The target is a thioredoxin-like protein from Anaeramoeba flamelloides.

Target sequence: MTEFVDLINSIDLKNSECLNSEPNQEITNILKEDEDTNFITSDTDEQLLVNIQFKQKVRVHSIIVRAEGDGTGPQMMKVFQNQFSFGFEEAQSLKPTHKFKLIKRAITEGKLIRFKMVRFSNVGSLHLFFENNLGGGKVTKIKQITVVGVPLETANISKIQSVEEKK

Starting binder: QAEPDLSGFPPEFQALYREAMAEGRAWYATLTPEERADEKLMRRENYDPEDKAEFRRLASENPDPQYKTALRDAILYYGAELILAEQ

Modelled complex:
């Protein structure tokens, strides 16, 4: 049985970013598990673009997006992969690999949003375009993003995975 | 909803399909009725007409062992729609 893990250790945090976040709110606010505080809010309008770079190729199984239930939580999430220098112009003009209309309970309770793994079998970077929010306002707020899947290696990725859960 | 007719697919696919669907049913049995309703809503809001064609291609074209995990997860993804419809 394939074991899916939180890919946080596969994320190259130094080369990951969030565009249109409020000043001094870094992407690590929402990628690292930090139960004390952290979130990102959108700055000039409701849109946020989260560019996640991985240290090596991964297979993406699902994502968790946590947000508040006060209308600032994201609604439309367009997902792209393996793009170079990805900004809002590209996010608005390119066809996404997949898109998700998020519902309130999924983001307030942190439910797994399952990807079509056949489309995400060799991901070097993941780009999450949060196009609008549930309340229709000018501020979008995200508390946490968790990417779940399997890291890939160029060789011997078929090592024993079923006993890894004790780590 | 009745399971699709698998007789035209390779025996390895049929075994994988049944294993994956059993796992999916076990997982969905752990959900509350409210959680299942949320799953139904998410799938409805995110319906993709290409899902069935993509599933048929994967099921028919087979595979190479390196795609076995992706095929299993495609079965789980598409099969969740069928499992939810049983309720």
């Amino acid at each position: 049985m394939t074991e899916f893990v939180d890919l946080i250790n596969s994320i190259d945090l130094k080369n990951s970013e969030c565009l249109n976040s409020e000043p001094n709110q870094e992407i690590t606010n929402i990628l690292k598990e930090d139960e004390d505080t952290n979130f990102i809010t959108s700055d000039t309008d409701e849109q946020l673009l989260v560019n996640i770079q991985f240290k090596q190729k991964v297979r993406v199984h699902s994502i968790i997006v946590r947000a508040e239930g006060d209308g600032t939580g994201p609604q439309m999430m367009k997902v792209f992969q393996n793009q170079f220098s990805f900004g809002f112009e590209e996010a608005q003009s390119l066809k996404p690999t997949h898109k998700f209309k998020l519902i309130k309970r999924a983001i307030t309770e942190g439910k797994l949003i399952r990807f079509k793994m056949v489309r995400f079998s060799n991901v070097g970077s993941l780009h999450l375009f949060f196009e609008n929010n549930l309340g229709g306002g000018k501020v979008t707020k995200i508390k946490q993003i968790t990417v779940v899947g399997v890291p890939l290696e160029t060789a011997n990725i078929s090592k024993i995975q079923s006993v890894e859960e004790k780590k | 909803q009745a399971e699709p007719d698998l007789s035209g697919f390779p025996p390895e696919f049929q075994a994988l399909y049944r294993e994956a669907m059993a796992e999916g049913r076990a997982w969905y049995a752990t959900l509350t009725p409210e959680e299942r309703a949320d799953e139904k809503l998410m799938r409805r809001e995110n319906y993709d007409p290409e899902d069935k064609a993509e599933f048929r291609r994967l099921a028919s074209e087979n595979p190479d062992p390196q795609y076995k995990t992706a095929l299993r997860d495609a079965i789980l993804y598409y099969g969740a729609e069928l499992i939810l419809a049983e309720q």

Nothing here was measured: every structure and every effect on binding is a computed prediction.

## Mutant 1

We began with Glu23Lys/Ala74Pro, in the binder's first and fourth helices. Glu23 had grazed target Met1, and Ala74 target Val118. This mutant was predicted to bind worse than the starting design, our first incumbent. It had no reliable pose; proline may have distorted the fourth helix, though the charge reversal could also have mattered.

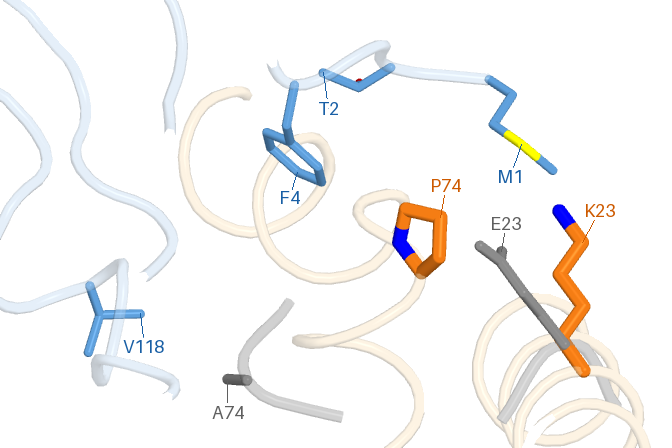
Glu23Lys/Ala74Pro overlaid on the incumbent's pose near target Met1 and Val118, with old side chains gray, new ones orange and target residues blue. Here and below, any dashes link polar atoms that lie close in one sampled model; only those that persist from model to model count as bonds in the text.

## Mutant 2

Glu39Pro replaced a second-helix residue with no consistent target contact. Predicted affinity fell, and the binder's placement became uncertain. Proline cannot donate a backbone hydrogen bond, so it probably disturbed a helix whose other residues did reach the target.

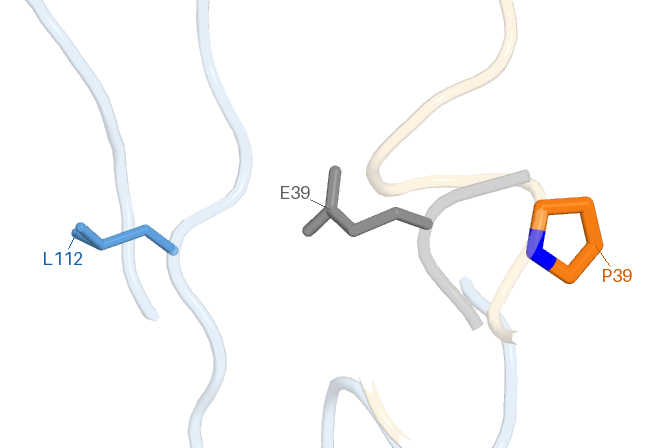
Glu39Pro overlaid on the incumbent's pose near target Leu112.

## Mutant 3

Next came Asp38Arg/Asp48Asn. Asp38, in the second helix, had packed against target Ile103 and formed a salt bridge with Arg105; Asp48, in the following loop, had paired with target Arg119. The combination was predicted to be deleterious. No convincing pose emerged, plausibly because acids facing a basic surface had been lost.

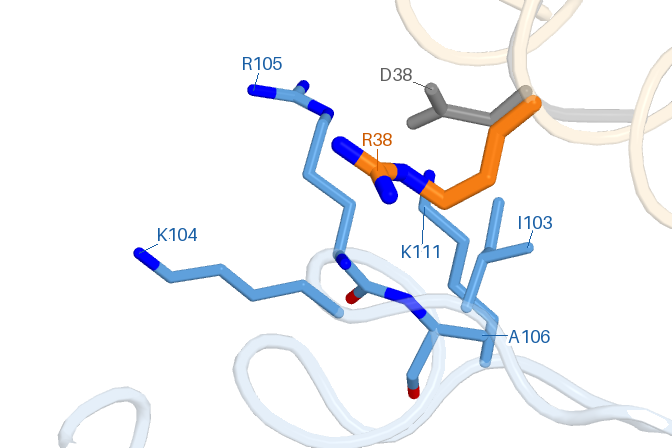
Asp38Arg overlaid on the incumbent's pose near target Ile103, Arg105 and Lys111.

## Mutant 4

Asp38Tyr/Glu45Trp/Glu54Tyr exchanged acids for aromatics. Asp38 and Glu45, in the second helix, had paired with target Arg105 and Lys101, while third-helix Glu54 had rested on target Val118. Together these were predicted to diminish binding. The pose was unresolved; lost charge or added bulk might explain it, but no single substitution could be blamed.

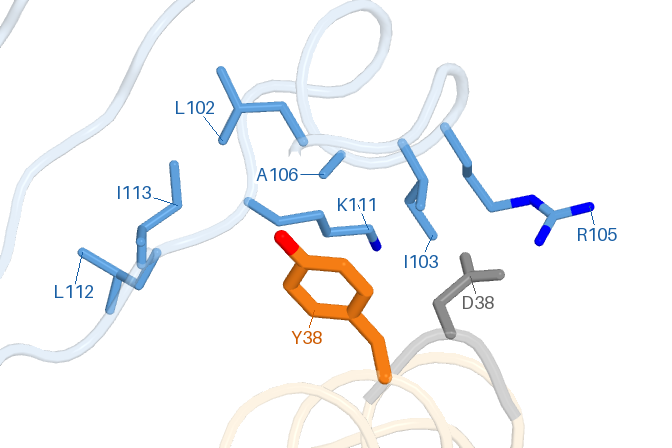
Asp38Tyr beside target Ile103, Arg105 and Lys111.

## Mutant 5

In Leu41Pro/Glu54Met/Arg72Thr, Leu41 had lain against target Ile103, Glu54 against Val118, and fourth-helix Arg72 had brushed target Met1. Predicted affinity dropped. With no dependable pose, one suspect was the proline, which replaced a hydrophobic contact residue inside the second helix.

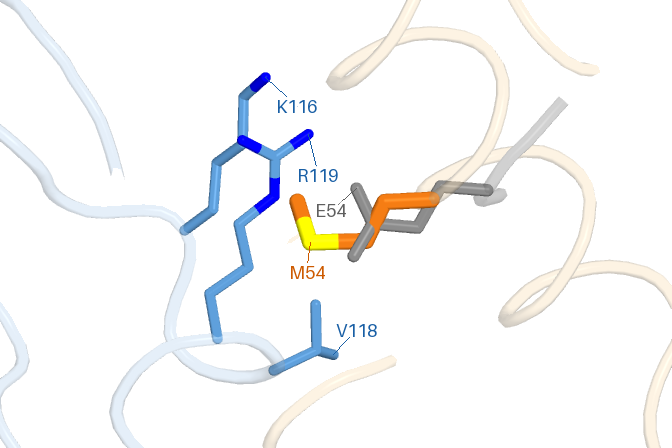
Glu54Met overlaid on the incumbent's pose near target Lys116, Val118 and Arg119.

## Mutant 6

Glu45Leu/Asp73Ala removed the acid paired with target Lys101 and a fourth-helix acid that skimmed target Phe4, His61 and Met117. The mutant was predicted to bind worse. It could not be placed with confidence, leaving no contacts to explain the result.

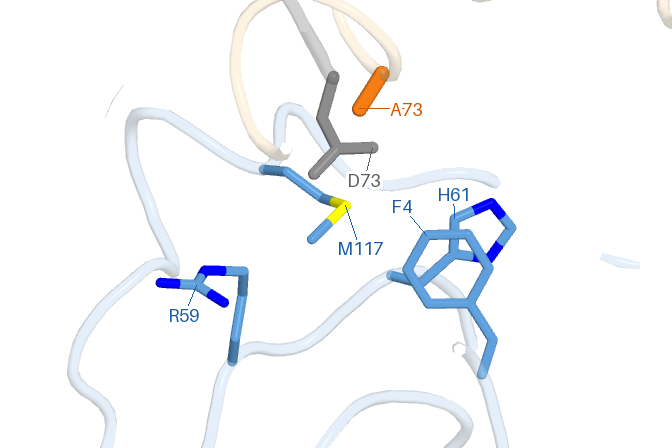
Asp73Ala beside target Phe4, His61 and Met117.

## Mutant 7

Ala74Asp changed only the small fourth-helix residue that had grazed target Val118. Predicted affinity rose sharply, and this became the incumbent.

Asp74 packed against target Lys116 and Met117 and hydrogen-bonded to the backbone of Met117 and Val118. A short carboxylate suits exposed backbone NH groups, so it probably anchored the helix on this loop and helical turn. Binder Leu71 also reached target Val118, and binder Tyr78 bonded to the backbone of target Arg114, although binder Glu54 and Tyr77 lost their earlier packing.

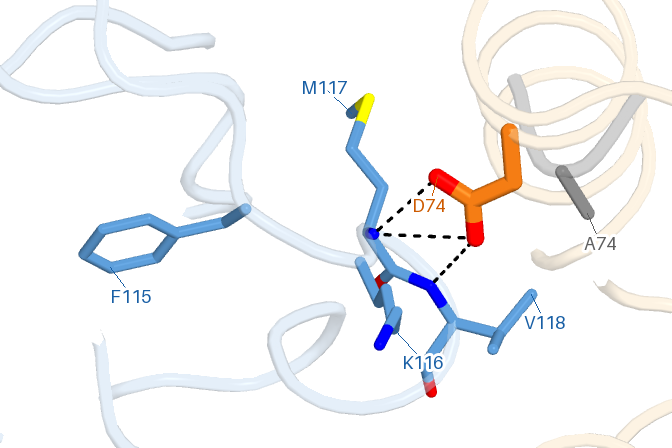
Ala74Asp beside target Lys116, Met117 and Val118.

## Mutant 8

On that background came Glu45Asp/Leu58Gln. Glu45 had leaned on target Lys101, and third-helix Leu58 on target Val118. The pair was predicted to be deleterious. Neither replacement kept a stable contact, and binder Asn46 lost its hydrogen bonds to target His98 and Lys101. Polar glutamine was probably a poor partner for valine, though the shorter acid may have contributed.

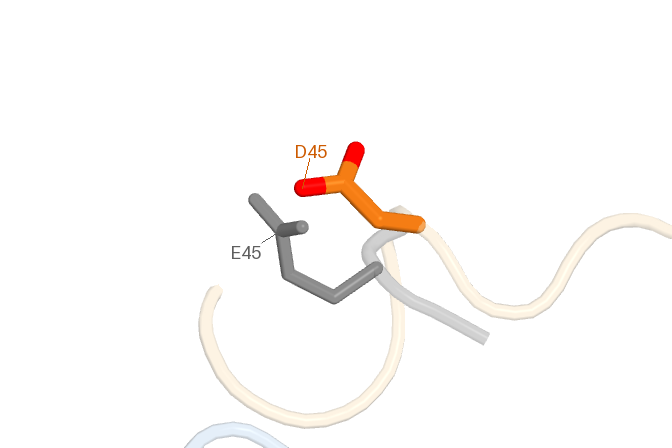
Glu45Asp, with the old binder overlaid on the new pose and no target residue close enough to draw.

## Mutant 9

Tyr47Trp/Ala70Ile enlarged a loop residue that had brushed target Lys116 and a fourth-helix residue seated on target Met117 and Val118. Binding was predicted to be worse. Trp47 reached target Lys116 and Val118, and Ile70 added target Arg59, but the pose shifted and binder Asn46 left target Phe100. The extra bulk may have pushed the binder out of register.

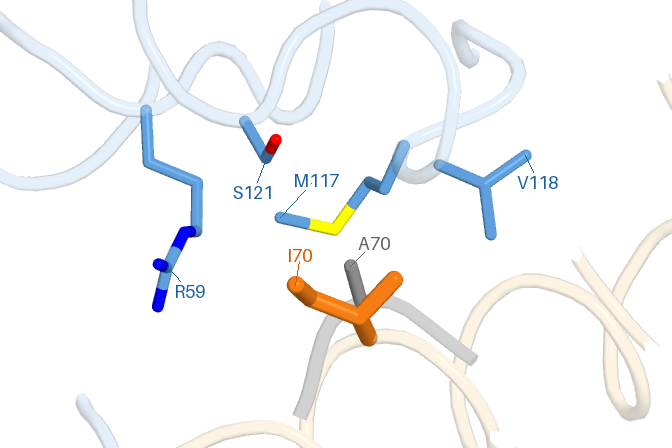
Ala70Ile beside target Arg59, Met117 and Val118.

## Mutant 10

Asp74Ser/Tyr78Phe altered fourth-helix residues that had bonded to the target backbone, Asp74 at Met117 and Val118, and Tyr78 at Arg114. Predicted affinity fell steeply. Ser74 made no lasting contact, while Phe78 kept only its packing on target Lys116. Serine was probably too short and lacked the charge to stand in for aspartate; the missing tyrosine hydroxyl may have added to the loss.

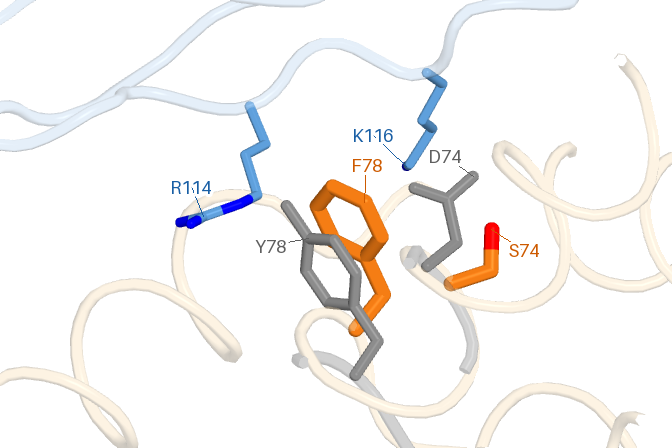
Asp74Ser/Tyr78Phe near target Arg114 and Lys116, with the old binder overlaid on the new pose.

## Mutant 11

Before Leu58Met/Asp74Tyr/Tyr77Arg, Leu58 had touched target Val118, Asp74 had held the target backbone, and fourth-helix Tyr77 had lain on target Arg114. The substitutions were predicted to diminish binding greatly. Met58 and Arg77 preserved the packing, and Arg77 even bonded to the backbone of target Phe115. Tyr74, however, merely rested on target Lys116, suggesting that a ring could not replace the aspartate's hydrogen bonds.

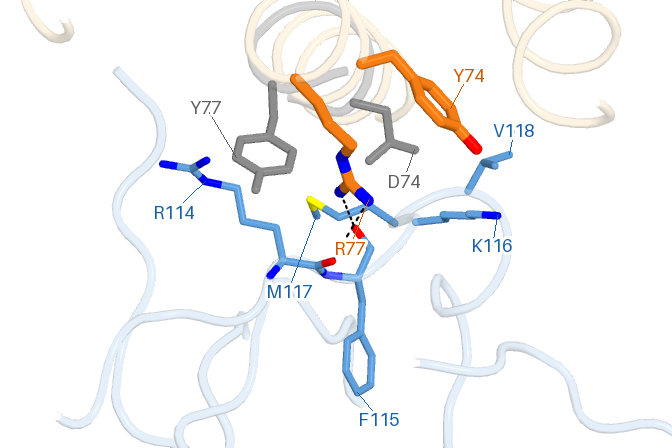
Asp74Tyr/Tyr77Arg beside target Arg114, Phe115, Lys116 and Val118.

## Mutant 12

In Glu54Tyr/Asp73Asn, Glu54 had been only lightly touching target Arg119, while Asp73 had hydrogen-bonded to target His61 and packed against Met117. This mutant was predicted to bind better and took over as the incumbent.

Tyr54 lay across target Val118 and Arg119, and Asn73 kept the aspartate's contacts. The ring's broader surface may have helped, though the substitutions were not separated. Tyr54 had also appeared in mutant 4, so its company or background evidently mattered.

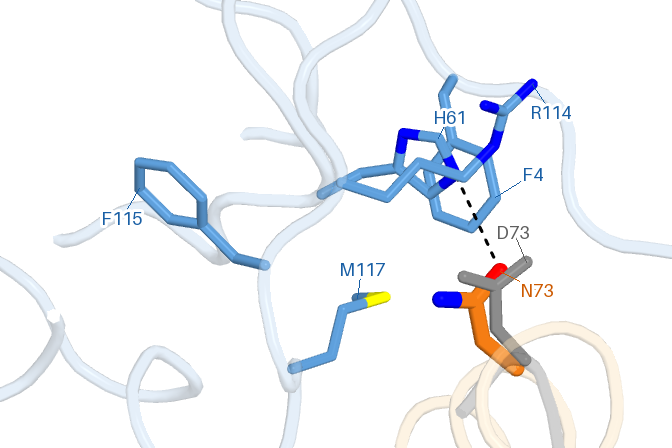
Asp73Asn beside target Phe4, His61 and Met117.

## Mutant 13

Then came Glu45Leu/Tyr47Asn/Tyr78Trp. Glu45 had packed against target Met76 and Lys101, Tyr47 had grazed target Lys116, and Tyr78 had rested on that lysine while bonding to the backbone of target Arg114. The set was predicted to be beneficial, and all three were carried forward in the new incumbent.

Asn47 hydrogen-bonded to target Lys116, Trp78 packed against it, and Leu45 only skimmed target Lys101 and Ile103. Better enclosure of Lys116 was a plausible reason, though none was tested alone. Losing the Tyr78 hydroxyl was tolerated here, pointing to Ser74 as the larger problem in mutant 10.

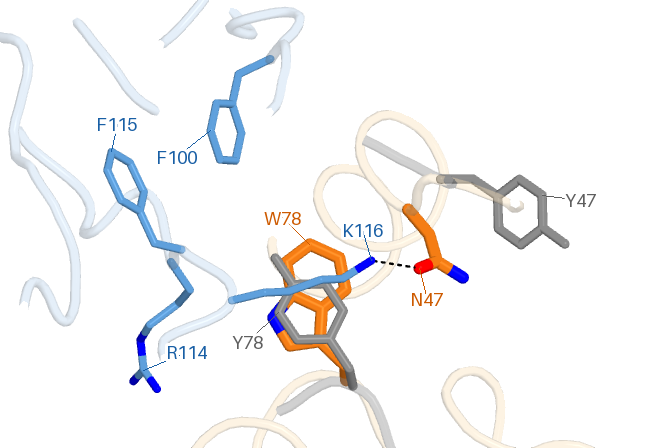
Tyr47Asn/Tyr78Trp beside target Arg114 and Lys116.

## Mutant 14

Asn46Tyr/Asn47Lys changed the end of the second helix and the adjoining loop. Asn46 had packed on target Phe100 and made backbone-involving hydrogen bonds with His98 and Lys101; Asn47 had bonded to target Lys116. The mutant was predicted to bind far worse and had no trustworthy pose. Tyrosine may have crowded the target strand, and lysine may have repelled Lys116.

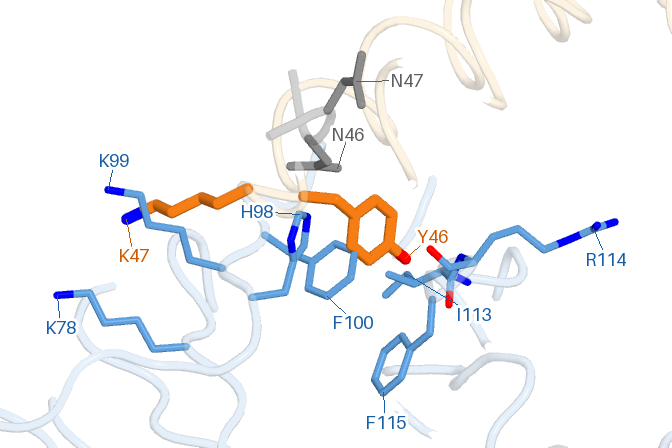
Asn46Tyr/Asn47Lys overlaid on the incumbent's pose near target His98, Phe100 and Arg114.

## Mutant 15

Gln66Asn/Asp74Asn made conservative changes in the fourth helix. Gln66 had bonded through its backbone to target Arg59, and Asp74 to the backbone of target Met117 and Val118. Predicted affinity plunged, and the pose became uncertain. A backbone bond should survive a side-chain swap, so position 74 was the likelier cause: asparagine resembles aspartate in shape but is neutral and a poorer acceptor.

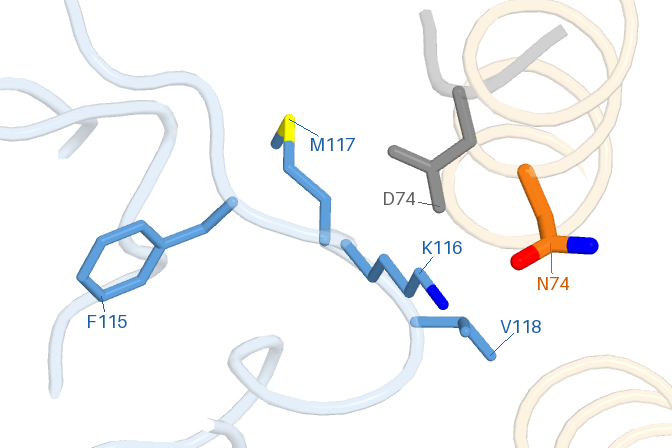
Asp74Asn beside target Lys116, Met117 and Val118.

## Mutant 16

Asp51Met replaced a third-helix acid that had formed salt bridges with target Lys116 and Arg119. Alone, it was predicted to be strongly deleterious. No credible pose remained, probably because methionine could not balance those positive charges.

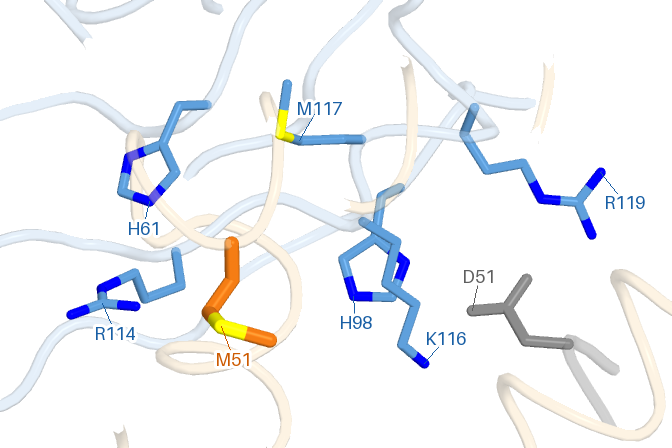
Asp51Met overlaid on the incumbent's pose near target Lys116 and Arg119.

## What the predictions favor

The best design was mutant 13, carrying Glu45Leu/Tyr47Asn/Asp73Asn/Ala74Asp/Tyr78Trp and Glu54Tyr. It had a confidently modelled interface and was predicted to bind far better than the start.

Final binder: QAEPDLSGFPPEFQALYREAMAEGRAWYATLTPEERADEKLMRRLNNDPEDKAYFRRLASENPDPQYKTALRNDILYWGAELILAEQ

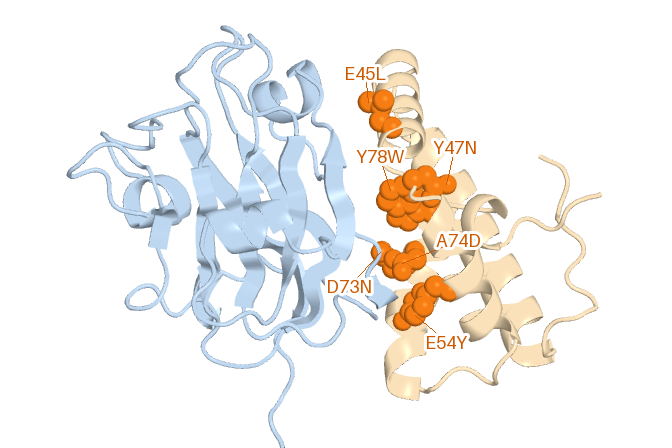
The whole final complex, with the target pale blue, the binder pale orange and side chains differing from the start as orange spheres.

The predictions centered on the target segment from Arg114 to Arg119. Single substitutions gave the firmest support to two binder aspartates: Asp74 against the backbone of target Met117 and Val118, and Asp51 between target Lys116 and Arg119.

With less certainty, they favored binder Tyr54, Phe55, Leu58, Leu71 and a small Ala70 around target Val118, and binder Asn47 and Trp78 around target Lys116. On the second helix, they favored compact Asn46 along the target strand, hydrophobic Leu41 and Met42 on target Ile103, and acidic Glu34 and Asp38 facing target Arg105.

They argued against prolines within the helices, positive charges facing this basic surface, extra bulk at binder positions 46 and 70, and giving up either central aspartate.